# Editing a nanobody against a Panacibacter Hpt domain

The target is an Hpt (histidine phosphotransfer) domain-containing protein from Panacibacter, and the sequence used may cover only one domain of it.

Target sequence: MTPDAQLYNLGQLKEIDDNEDFILQVITIFLETVPSNAEALVKACAEKDWEQVYFFAHKIKANVTLLSMDMITEDVKFVEQSAKNRININMIADKVNFIDGIIKNAAGQMKKDFDFK

Starting nanobody (VHH): QVQLQESGGGLVQAGGSLRLSCAVSGITSPILLTYWYRQAPGKQRELVAIILFDGDTKYADSAKGRFTISRDNTKNTVYLQMDNLKPEDTAVYYCNAFIDSEKYWGQGTQVTVSS

The site is mostly helical. Its nonpolar residues include Ile16, Phe22, Ile29, Ala62 and Leu66, and its polar ones include Gln25, Lys59 and Asp17, which lies in a loop. Numbering runs sequentially along each chain rather than following an antibody scheme.

All structures and effects on binding described here are computational predictions, not measurements. Each round edits the current lead, initially the starting nanobody.

## Round 1: Leu33 to Glu, Ser101 to Asn

Introducing Leu33 to Glu and Ser101 to Asn is predicted to lower binding. In the lead, CDR1 Leu33 rests against target Phe22 and Leu66, while CDR3 Ser101 only grazes target Gln12. The variant cannot be placed reliably. A charge facing nonpolar side chains is the likelier cause, though the edits are not separated.

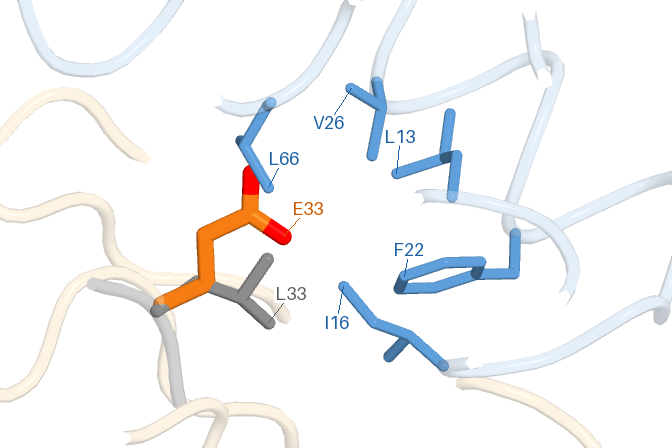
Leu33 to Glu, laid onto the earlier pose near target Phe22 and Leu66, with the old side chain gray, the new one orange and target residues blue. The close-ups each come from a single predicted structure, whose polar contacts are dashed; the description keeps to bonds found in a majority of the models.

## Round 2: Tyr35 to Phe, Leu52 to Asp

Against the current lead, the variant with Tyr35 to Phe and Leu52 to Asp loses on predicted affinity. CDR1 Tyr35 touches target Phe22 and hydrogen-bonds to Asp17, and CDR2 Leu52 meets target Ile29. Again no dependable pose emerges. Either removing the hydroxyl or putting a carboxylate beside Ile29 could be responsible.

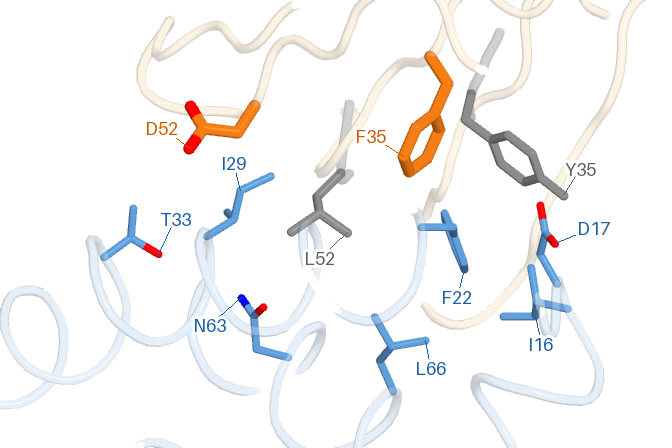
Tyr35 to Phe and Leu52 to Asp, with target Asp17, Phe22 and Ile29.

## Round 3: Lys58 to Asn

With Lys58 to Asn, the binder is expected to bind more tightly, and this becomes the lead. CDR2 Lys58 lies along target Gln25, Thr28 and Ile29 and forms a salt bridge with Glu32. Asn keeps only Gln25 and Ile29, but binder Ile50 now reaches Gln25 and binder Asp56 reaches Ile29. The salt bridge appears dispensable, and the shorter side chain may let its neighbors settle closer.

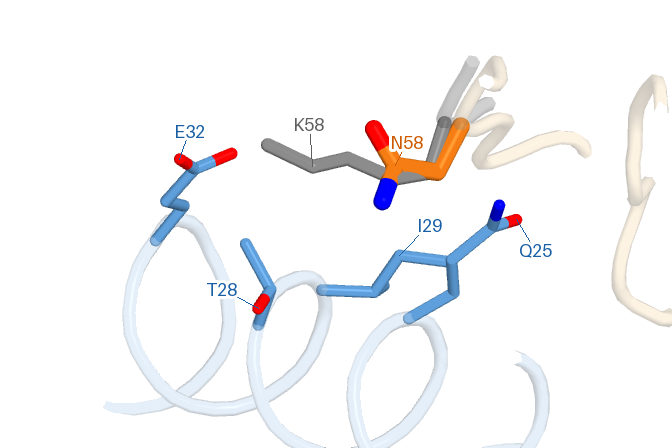
Lys58 to Asn, with target Gln25, Thr28, Ile29 and Glu32.

## Round 4: Leu52 to Ile, Asp54 to Gly

The computed outcome of Leu52 to Ile with Asp54 to Gly is improved engagement, and both are carried forward. Ile52 adds target Ala62 to the Ile29 and Leu66 contacts that Leu makes in the lead. Gly54 trades a salt bridge with target Lys59 for a backbone hydrogen bond to it. Binder Leu32 also gains Ala62, and binder Asp56 hydrogen-bonds to target Asn63. Together the edits seem to seat CDR2 more snugly.

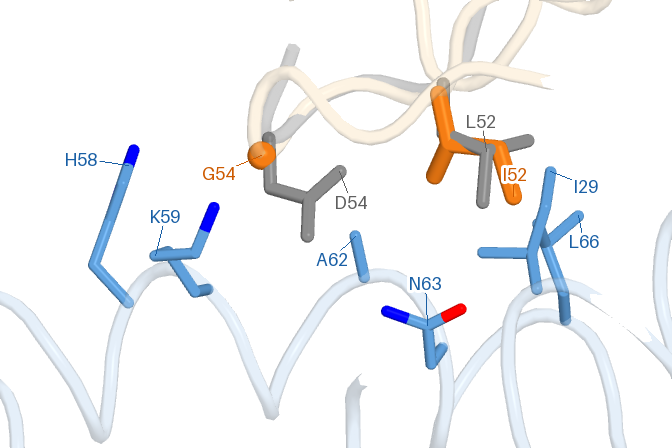
Leu52 to Ile and Asp54 to Gly, with target Ile29, Lys59, Ala62 and Leu66.

## Round 5: Thr34 to Ser, Phe98 to Tyr

Introducing Thr34 to Ser and Phe98 to Tyr leaves predicted binding about the same, so the lead stands. Binder position 34 makes no lasting target contact with either side chain. In CDR3, Tyr98 keeps Phe's contact with target Ile16 and loses Gln12, apparently at little cost.

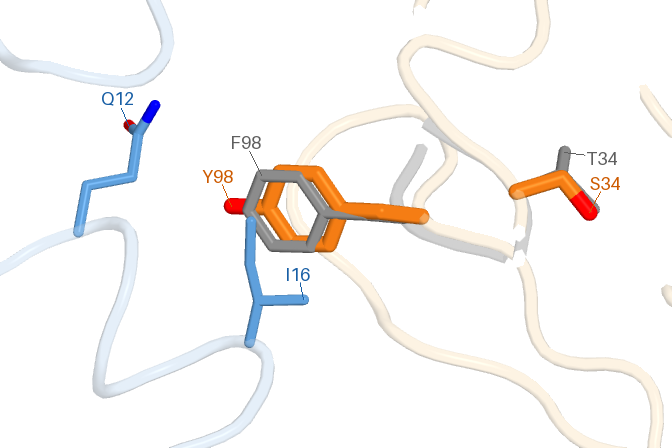
Phe98 to Tyr and Thr34 to Ser, with target Gln12 and Ile16.

## Round 6: Phe98 to Tyr

Phe98 to Tyr alone ties on predicted affinity and is not adopted. This time the ring touches both target Gln12 and Ile16, as Phe does. Framework Tyr37 gains a hydrogen bond to target Asp17, while binder Tyr35 loses its packing against that residue. Either aromatic ring seems adequate at position 98.

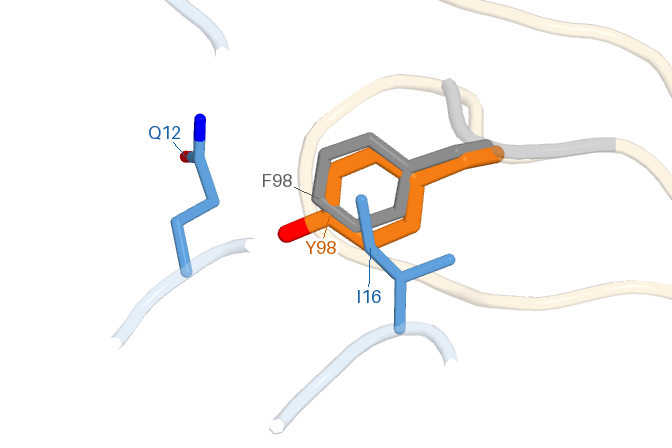
Phe98 to Tyr, with target Gln12 and Ile16.

## Round 7: Phe98 to Arg

With Phe98 to Arg, the binder is expected to bind less tightly. Arg retains target Ile16 but not Gln12, and binder Asn58 picks up target Thr28. Tyr also loses Gln12 in round 5 without penalty, so the more plausible explanation is that a flexible, charged chain covers Ile16 less well than a ring.

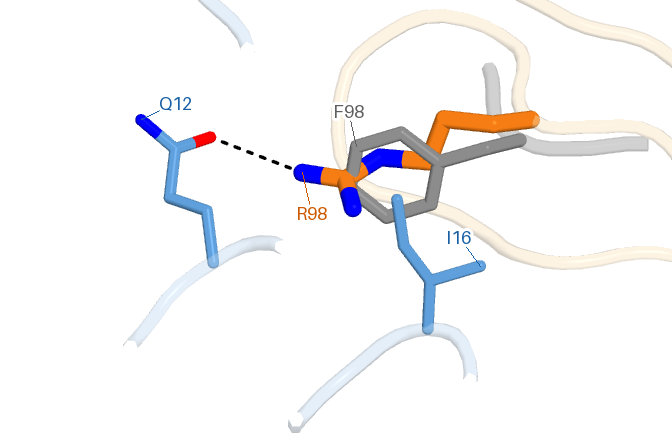
Phe98 to Arg, with target Gln12 and Ile16.

## Round 8: Tyr35 to His

The computed outcome of Tyr35 to His is a large loss of engagement. His still touches target Phe22 but gives up both the hydrogen bond and the packing with Asp17. Although it can donate a hydrogen bond, it is probably too short to stand in for the Tyr hydroxyl.

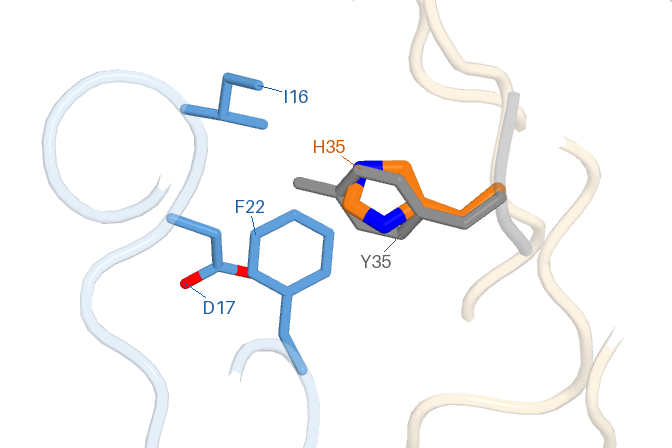
Tyr35 to His, with target Ile16, Asp17 and Phe22.

## Round 9: Ile52 to Asp

Introducing Ile52 to Asp is predicted to lower binding sharply. Asp keeps target Ala62 and hydrogen-bonds to Asn63, but loses Ile29 and Leu66. Farther away, binder Tyr35 shifts from target Asp17 to Ile16, and binder Tyr37 bonds to Asp17 instead. The new polar contacts apparently cannot repay the cost of a charge in this nonpolar patch.

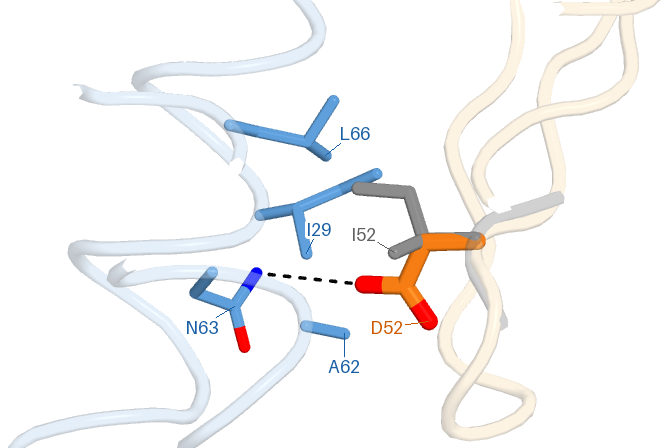
Ile52 to Asp, with target Ile29, Ala62, Asn63 and Leu66.

## Round 10: Ile52 to Leu, Gly54 to Asn

The variant with Ile52 to Leu and Gly54 to Asn loses to the current lead on predicted affinity. Leu52 holds target Ile29 and Leu66 but not Ala62. Asn54 now touches Ala62 and bonds to the target Lys59 backbone. Two gains from round 4 vanish: binder Leu32 with Ala62, and binder Asp56 with target Asn63. This supports the Ile and Gly pair without showing which matters more.

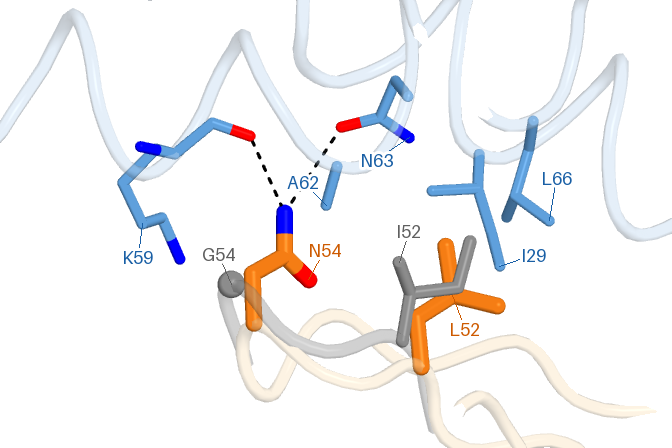
Ile52 to Leu and Gly54 to Asn, with target Ile29, Lys59, Ala62 and Leu66.

## Round 11: Phe53 to Gly, Phe98 to Tyr

With Phe53 to Gly and Phe98 to Tyr, the binder is expected to bind more tightly, giving a new lead. CDR2 Phe53 leans on target His58 and Ala62, which Gly merely brushes. Tyr98 keeps target Gln12 and Ile16 and adds a hydrogen bond to Gln12. Binder Leu32 gains target Thr65, and binder Ile52 gains Asn63. Since Tyr98 alone is neutral, the benefit probably involves Gly53, perhaps by making room for its neighbors.

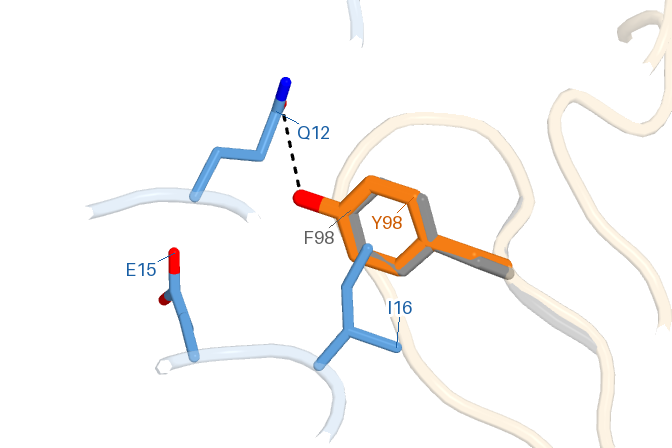
Phe98 to Tyr, with target Gln12, Glu15 and Ile16.

## Round 12: Leu33 to Val, Lys103 to Ala

The computed outcome of Leu33 to Val with Lys103 to Ala is essentially no change, and the lead stays. Val33 keeps target Leu66 but no longer reaches Ile16 or Phe22. In CDR3, Ala103 loses a hydrogen bond to the target Glu15 backbone and most contact with Ile16. Framework Leu47 gains target Asp21 and Phe22, which may compensate.

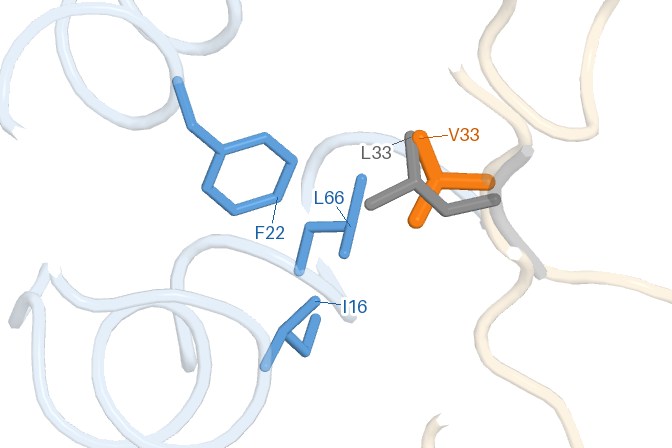
Leu33 to Val, with target Ile16, Phe22 and Leu66.

## Round 13: Leu33 to Val, Tyr59 to Gln, Ile99 to Val

Introducing Leu33 to Val, Tyr59 to Gln and Ile99 to Val is predicted to raise binding, and all three enter the lead. Val33 again touches only target Leu66. CDR2 Gln59 lacks the backbone hydrogen bond that Tyr makes to target Gln25, and CDR3 position 99 has no steady contact before or after. Framework Tyr37 and Leu47 gain target Asn19 and Asp21, respectively, while binder Tyr98 loses target Gln12. These contacts do not clearly explain the improvement.

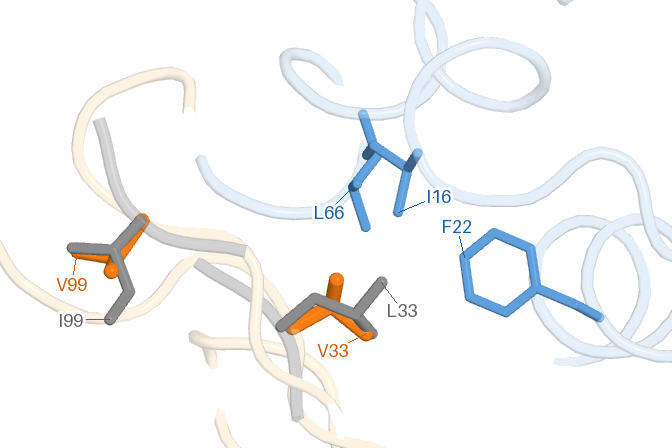
Leu33 to Val and Ile99 to Val, with target Ile16, Phe22 and Leu66.

## Round 14: Leu32 to Met, Asp56 to Ser

Against the current lead, the variant with Leu32 to Met and Asp56 to Ser loses heavily on predicted affinity. CDR1 Leu32 spans target Ala62, Thr65 and Leu66, whereas Met meets only Leu66. CDR2 Asp56 sits against target Ile29, hydrogen-bonds to Thr33 and Asn63, and forms a salt bridge with Lys59. The short, neutral Ser keeps only glancing contacts. Both losses could contribute.

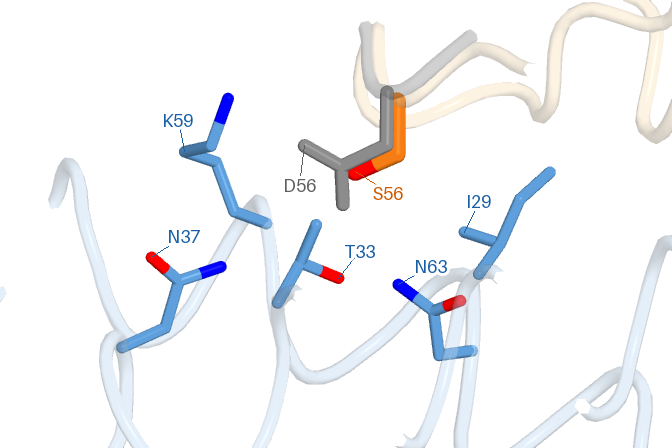
Asp56 to Ser, with target Ile29, Thr33, Lys59 and Asn63.

## Round 15: Gly53 to Ala, Asn58 to Lys

With Gly53 to Ala and Asn58 to Lys, the binder is expected to bind about as tightly, so the lead is retained. Ala53, like Gly, only skims target Ala62. Lys58 keeps target Ile29 and exchanges Asn's hydrogen bond to Gln25 for the Glu32 salt bridge. The preference for Asn in round 3 may therefore depend on the surrounding residues.

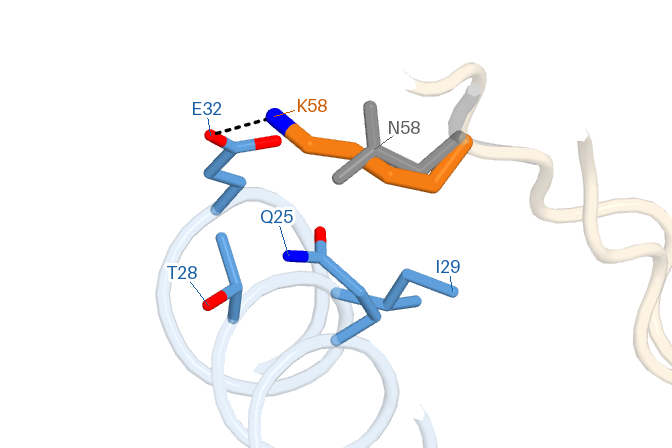
Asn58 to Lys, with target Gln25, Thr28, Ile29 and Glu32.

## Round 16: Asp56 to Leu, Lys103 to Ala

The computed outcome of Asp56 to Leu with Lys103 to Ala is a large loss, with no trustworthy pose. Leu cannot reproduce the polar bonds to target Thr33, Lys59 and Asn63, and Ala cannot make Lys103's bond to the target Ile16 backbone. Because Ala103 is tolerated in round 12, albeit in another setting, Leu56 is the stronger suspect.

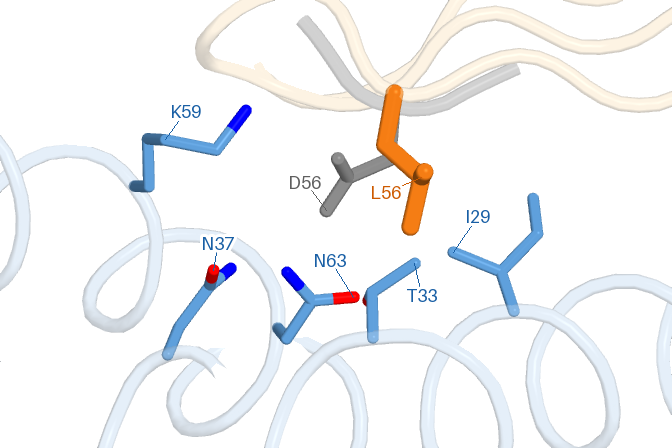
Asp56 to Leu, laid onto the earlier pose near target Thr33, Lys59 and Asn63.

## Round 17: Leu32 to Val, Tyr35 to His, Ile50 to Val

Introducing Leu32 to Val, Tyr35 to His and Ile50 to Val is predicted to lower binding greatly. Val32 loses target Ala62 and Thr65 and hardly reaches Leu66. His35 again loses target Asp17. CDR2 Val50 keeps target Phe22 and adds Gln25, while binder Asn58 loses its hydrogen bond to Gln25. Given round 8, His35 could explain much of the drop, so the other edits cannot be judged.

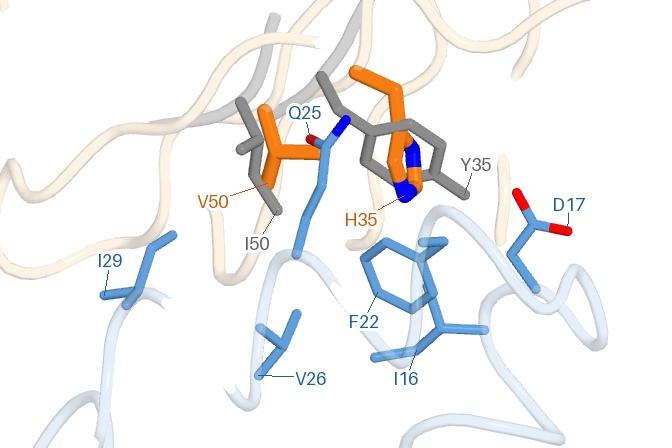
Tyr35 to His and Ile50 to Val, with target Asp17, Phe22 and Gln25.

## Round 18: Gly54 to Phe, Asp56 to Ser

The variant with Gly54 to Phe and Asp56 to Ser loses to the current lead on predicted affinity. Phe54 lies against target Phe55 and His58, reaching beyond Gly's faint contacts. Ser56 still hydrogen-bonds to target Asn63 but loses Ile29, Thr33 and the Lys59 salt bridge. The added aromatic contact apparently does not offset those losses.

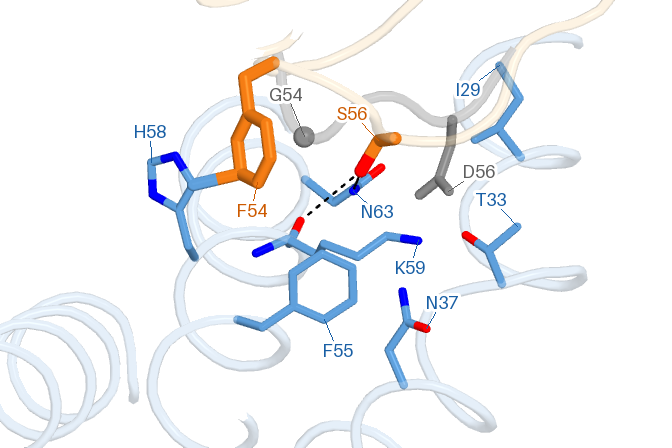
Asp56 to Ser and Gly54 to Phe, with target Thr33, Phe55, His58, Lys59 and Asn63.

## The resulting design

The best design is the lead from round 13, which has a confidently modelled interface and is predicted to bind far better than the start. It carries Leu33 to Val, Leu52 to Ile, Phe53 to Gly, Asp54 to Gly, Lys58 to Asn, Tyr59 to Gln, Phe98 to Tyr and Ile99 to Val.

Final sequence: QVQLQESGGGLVQAGGSLRLSCAVSGITSPILVTYWYRQAPGKQRELVAIIIGGGDTNQADSAKGRFTISRDNTKNTVYLQMDNLKPEDTAVYYCNAYVDSEKYWGQGTQVTVSS

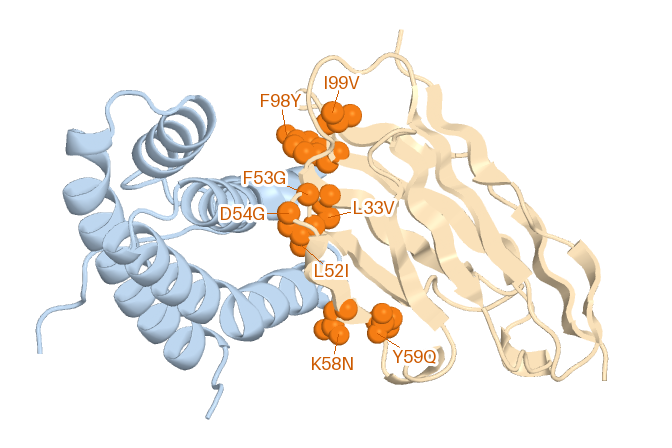
The final complex, with the target pale blue, the binder pale orange and side chains that differ from the start as orange spheres.

## What this target wants from a binder

The predictions favor nonpolar coverage of target Ile29, Ala62 and Leu66, supplied by binder Ile52 and Leu32 with help from Val33. They also favor two polar anchors: binder Tyr35 bonding to target Asp17, and binder Asp56 among target Thr33, Lys59 and Asn63. Tyr35 and Ile52 have direct support from single edits, whereas Leu32 and Asp56 are only changed alongside other residues.

Around this core, the predictions favor an aromatic ring at binder position 98 against target Ile16 and small residues at binder positions 53 and 54. Asn suits binder position 58 beside target Gln25, although Lys can be tolerated.

The changes to avoid are charges facing the nonpolar surface, at binder positions 52, 98 and probably 33, and side chains that cannot maintain the polar anchors. An extra salt bridge or aromatic contact does not by itself promise tighter predicted binding.